# Side-chain preferences of a nanobody against a DUF892 family protein

The target is a DUF892 family protein from Bacteroidota.

Target sequence: MLKLNIHFSLTSTISDLNKQLQQLPPKKIAEICVRIAKHKKENKELLDYLLNESDDEDGFREKIKAETEQQFQDMNRSNLYLAKKSLRKILRMINKNCRFSGNKETEAILLIHFCKTLKASDIPYYDSQVLINMYANQQKKIATAISKLHEDLQFDYLKEMEFL

Starting nanobody, numbered sequentially rather than by an antibody scheme: DVQLVESGGGSVQAGGSLRLSCAASGRLSDFLVLAWFRQAPGKEREFVVAIIQILGYISYADSVKGRFTISVDNAKDTVYLQMNSLKPEDTAVYYCAANPFLSMREESFQYWGLGTQVTVSS

All structures and outcomes described here are computed predictions, and none has been confirmed by experiment.

## The center of CDR3

In round 1, the binder mutation L102->I decreases predicted affinity. The CDR3 leucine forms a backbone hydrogen bond with target Q139 and rests against A143, L158 and M161. Isoleucine retains the hydrogen bond and the M161 contact but loses A143 and L158. The two side chains are isomers, so shape is the likely cause: branching next to the backbone seems to suit this hydrophobic patch less well. The starting design remains the parent.

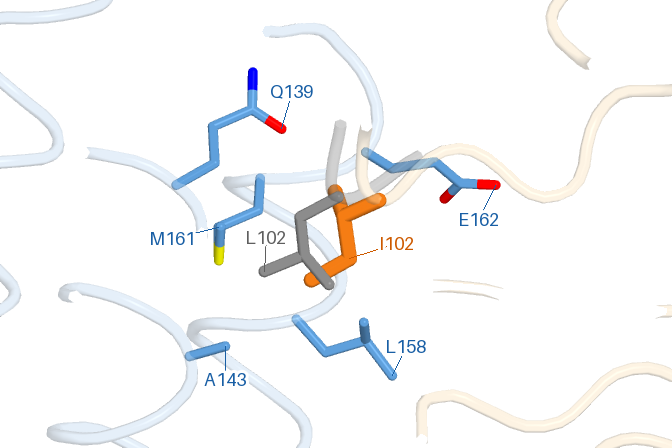
L102->I near target Q139, A143, L158, M161 and E162, with the old side chain in gray, the new one in orange and target residues in blue. Here and below, any dashes link polar atoms that lie close in one sampled model; a bond that most other predictions lack is treated as absent in the text.

Round 2 introduces M104->R in the same loop, and predicted affinity increases. Methionine has no stable contact with the target, whereas arginine lies against target E162, forms a salt bridge with it and adds a hydrogen bond through the binder backbone. A long, positively charged side chain plausibly complements this acidic residue. The R104 design becomes the parent.

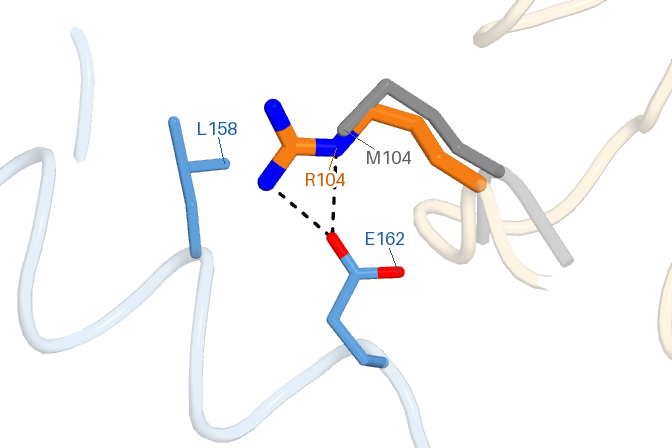
M104->R with target L158 and E162.

## The hydrophobic tip of CDR2

With L55->I in round 3, the design scores level with the parent in silico. The CDR2 leucine touches target I146, S147 and L158, while isoleucine keeps S147 and exchanges the others for A143. This surface apparently accepts either aliphatic shape, and the parent keeps L55.

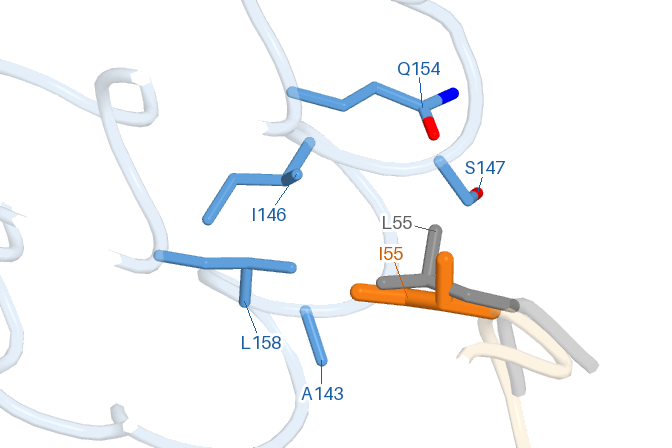
L55->I with target A143, I146, S147, Q154 and L158.

Round 4 shortens the adjacent binder residue through I54->V, leaving predicted affinity essentially unchanged. Both side chains sit against target A143, and binder L55 now also reaches target Q154. The extra carbon of isoleucine seems to contribute little, but removing it offers no advantage, so I54 stays.

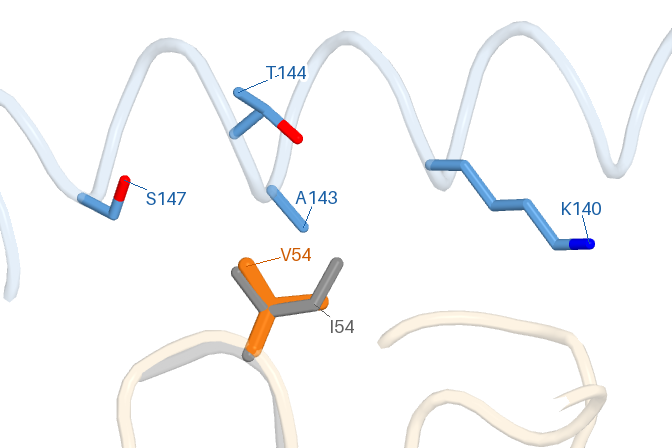
I54->V with target K140, A143, T144 and S147.

## CDR3 along the target helices and C-terminus

S103->H, in round 5, is computed to be strongly unfavorable. The binder's serine nestles against target E162 and hydrogen-bonds to both its backbone and its side chain. Histidine gives up these interactions and instead contacts the terminal L164, bonding to its backbone. The ring is probably too bulky for a site where a small hydroxyl group fits closely. S103 is retained.

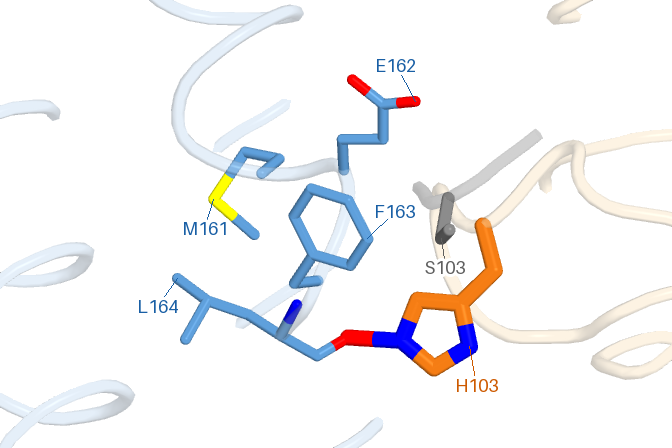
S103->H with target M161, E162, F163 and L164.

In round 6, R104->V lowers predicted affinity sharply. The salt bridge, backbone hydrogen bond and packing with target E162 all disappear, and valine finds no lasting partner. The original methionine also lacked contacts, so their loss may not explain the full size of the decrease; a short, branched, nonpolar residue could additionally disturb the loop. The parent keeps R104.

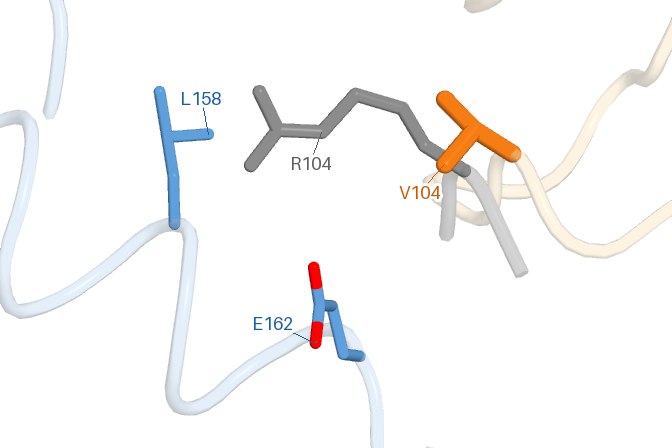
R104->V with target L158 and E162.

Round 7 makes the CDR3 mutation P100->R, which outperforms the parent in silico. Proline only grazes target A136 and Q139. Arginine settles against A136 and extends to a hydrogen bond with N133, suggesting that its length and polar tip recruit a part of the helix that proline cannot reach. The new parent carries R100 and R104.

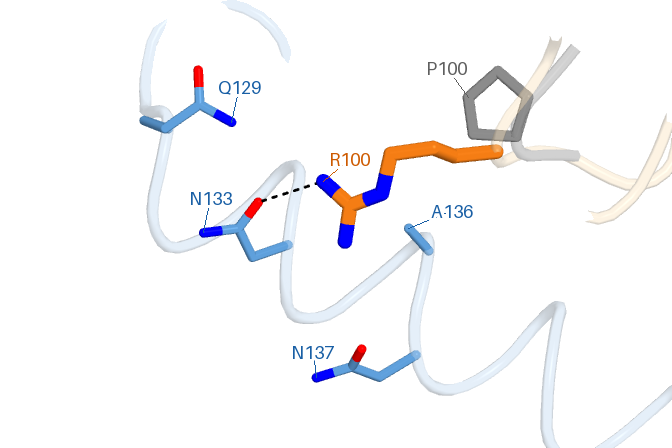
P100->R with target Q129, N133, A136 and N137.

## CDR2 around target L158 and F163

Round 8 applies L55->I to this parent, and predicted affinity again holds steady. Here isoleucine preserves the contacts with target I146 and S147 and loses L158. Taken with round 3, this suggests that binder position 55 need not touch L158 while it still covers the neighboring helix. Leucine stays in place.

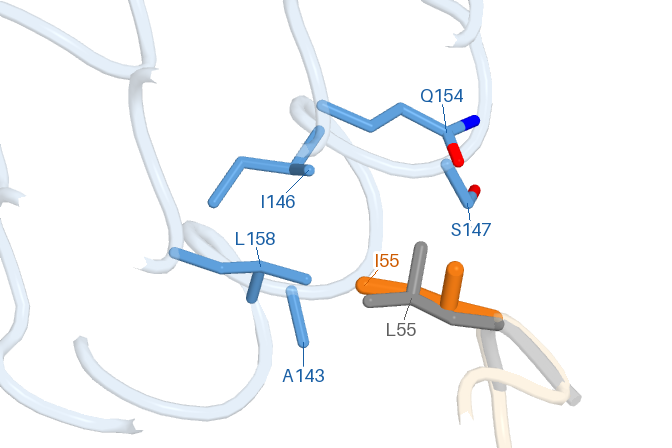
L55->I with target A143, I146, S147, Q154 and L158.

The paired mutation S59->L/R104->N in round 9 is computed to be neutral. In CDR2, serine only brushes target F163, whereas leucine packs against F163 and L164; binder A50 also gains contact with F163. In this parent's model, R104 lies against F163 and bonds to its backbone instead of pairing with E162, and asparagine does the same. Position 104 may therefore need polarity more than charge, although a gain at one site could mask a loss at the other. Neither mutation is carried forward.

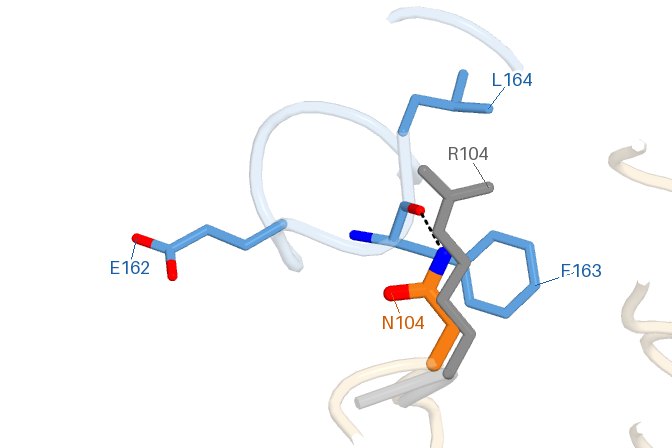
R104->N with target E162, F163 and L164.

Round 10 combines I52->T/Y57->K in CDR2 and scores above the parent in silico. Isoleucine packs against target L158 and F163, while threonine makes only marginal contact with L158. At position 57, tyrosine covers L158, F163 and L164; lysine keeps L158 and turns toward Q154, which it touches and hydrogen-bonds. Binder L55 also gains target A143 and Q154, and binder R105 comes to rest against E162. Lysine plausibly suits this site by offering an aliphatic stem and a polar end, but this round alone cannot divide the credit. Both mutations enter the parent.

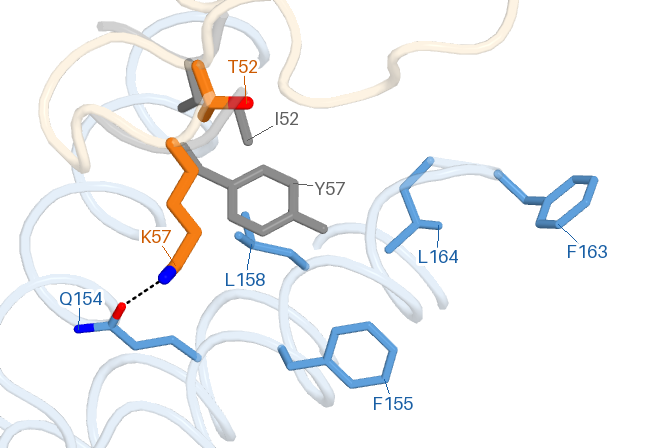
I52->T/Y57->K with target Q154, F155, L158, F163 and L164.

## CDR1 and the aliphatic and aromatic contacts nearby

Predicted affinity decreases in round 11, with the CDR1 mutation L32->W. Leucine lies against target Q139 and K140. Tryptophan keeps K140 and shifts to A136, bonding to its backbone. Binder F101 gains target I132 and binder L102 gains packing on Q139, but L55 loses I146 and Q154, and L102 loses L158. The large ring appears to improve local contact at the expense of the fit elsewhere. L32 is kept.

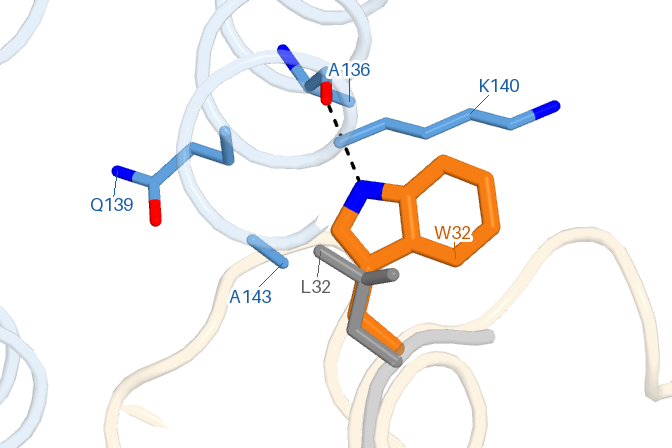
L32->W with target A136, Q139, K140 and A143.

In round 12, L55->E/F101->M underperforms the parent by a wide margin in silico. In the parent, binder L55 spans target A143, I146, S147, Q154 and L158, while F101 in CDR3 lies over Y135, A136 and Q139. The mutant yields no reliable binding arrangement, so its contacts cannot be interpreted. Placing a charge on a largely nonpolar patch and replacing a flat ring with a flexible chain could each be costly, and their effects are not separated. The parent stands.

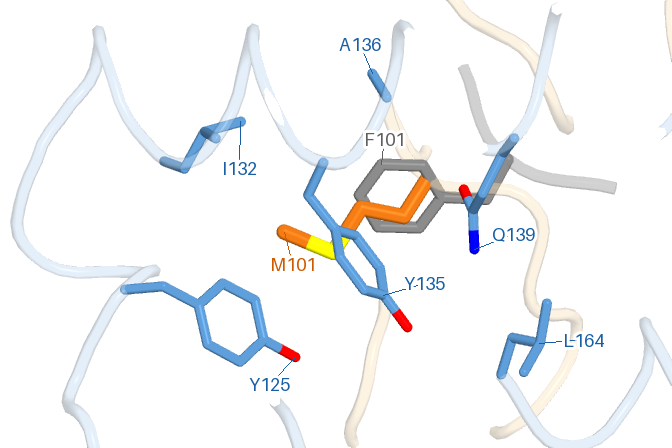
F101->M with target Y125, I132, Y135, A136, Q139 and L164.

Round 13 tests L32->D, and predicted affinity falls steeply. The leucine's contacts with target Q139 and K140 vanish as the nanobody adopts a different pose, in which aspartate touches target K116 and forms a salt bridge with it. A short, charged residue presumably cannot replace leucine against the aliphatic portions of Q139 and K140, even though the latter is basic. The parent retains L32.

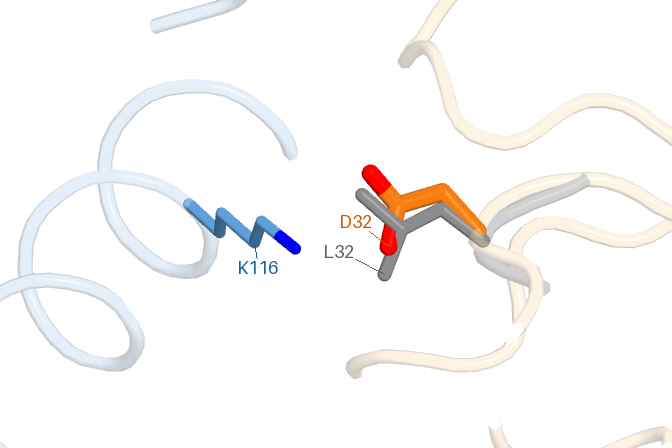
L32->D with target K116, the old binder being superimposed on the new pose.

## CDR2 and CDR3 beside target L158

The reversion T52->I in round 14 makes no appreciable difference to predicted affinity. Isoleucine restores packing against target L158, which threonine scarcely reaches. Binder L32 gains target A143, L102 gains I142 and S103 adds a hydrogen bond to E162, while L55 loses A143. Because either residue serves at position 52 when K57 is present, the improvement in round 10 most likely comes from Y57->K. The parent keeps T52.

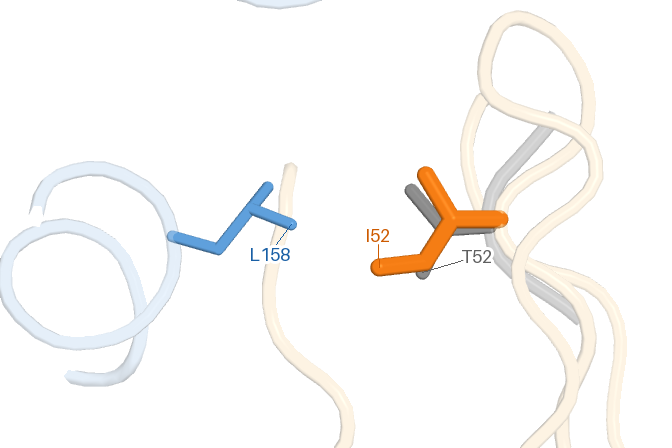
T52->I with target L158.

In round 15, L102->I/S103->T scores below the parent in silico. Isoleucine preserves the backbone hydrogen bond to target Q139 and contact with A143 and M161, but trades L158 for I142. Threonine reproduces the serine's packing and hydrogen bond to the E162 backbone. Elsewhere, binder L55 loses A143, and R104 loses its packing and backbone hydrogen bond with E162. The loss of L158 echoes round 1 and points to isoleucine as a likely cause, although threonine may contribute. Neither mutation is adopted.

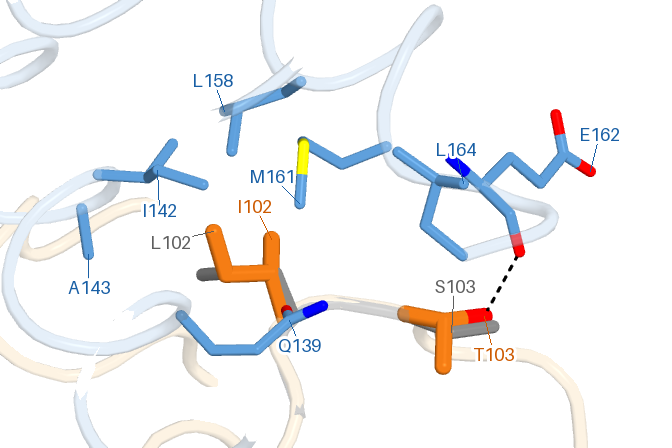
L102->I/S103->T with target Q139, I142, A143, L158, M161, E162 and L164.

## The resulting interface

The best design is the parent established in round 10, carrying I52->T/Y57->K/P100->R/M104->R. Its predicted affinity is far above that of the starting nanobody, and its interface is modelled with confidence.

Final sequence: DVQLVESGGGSVQAGGSLRLSCAASGRLSDFLVLAWFRQAPGKEREFVVAITQILGKISYADSVKGRFTISVDNAKDTVYLQMNSLKPEDTAVYYCAANRFLSRREESFQYWGLGTQVTVSS

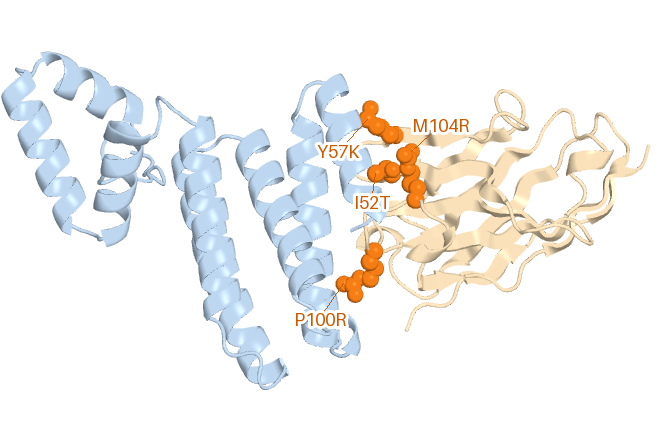
The whole final complex, with the target in pale blue, the binder in pale orange and the side chains that differ from the start as orange spheres.

The predictions favor a hydrophobic center bordered by polar contacts. Binder L102 lies over target A143, L158 and M161, and L32 rests against Q139 and K140, with leucine preferred among the residues tried at each. Binder positions 54 and 55 take aliphatic side chains along the helix bearing A143 and S147, with some freedom of shape, and position 52 accepts threonine or isoleucine. F101 covers target Y135, A136 and Q139, though it is never varied alone.

At the border, the predictions favor long hydrogen-bond donors: binder R100 toward target N133, K57 toward Q154, and R104 toward E162, where asparagine is also tolerated alongside L59. Position 103 suits a small serine against the E162 backbone, while R105 lies against E162 and F163. The computed results argue against tryptophan or aspartate at binder position 32, isoleucine at 102, histidine at 103, valine at 104, and the combination of glutamate at 55 with methionine at 101.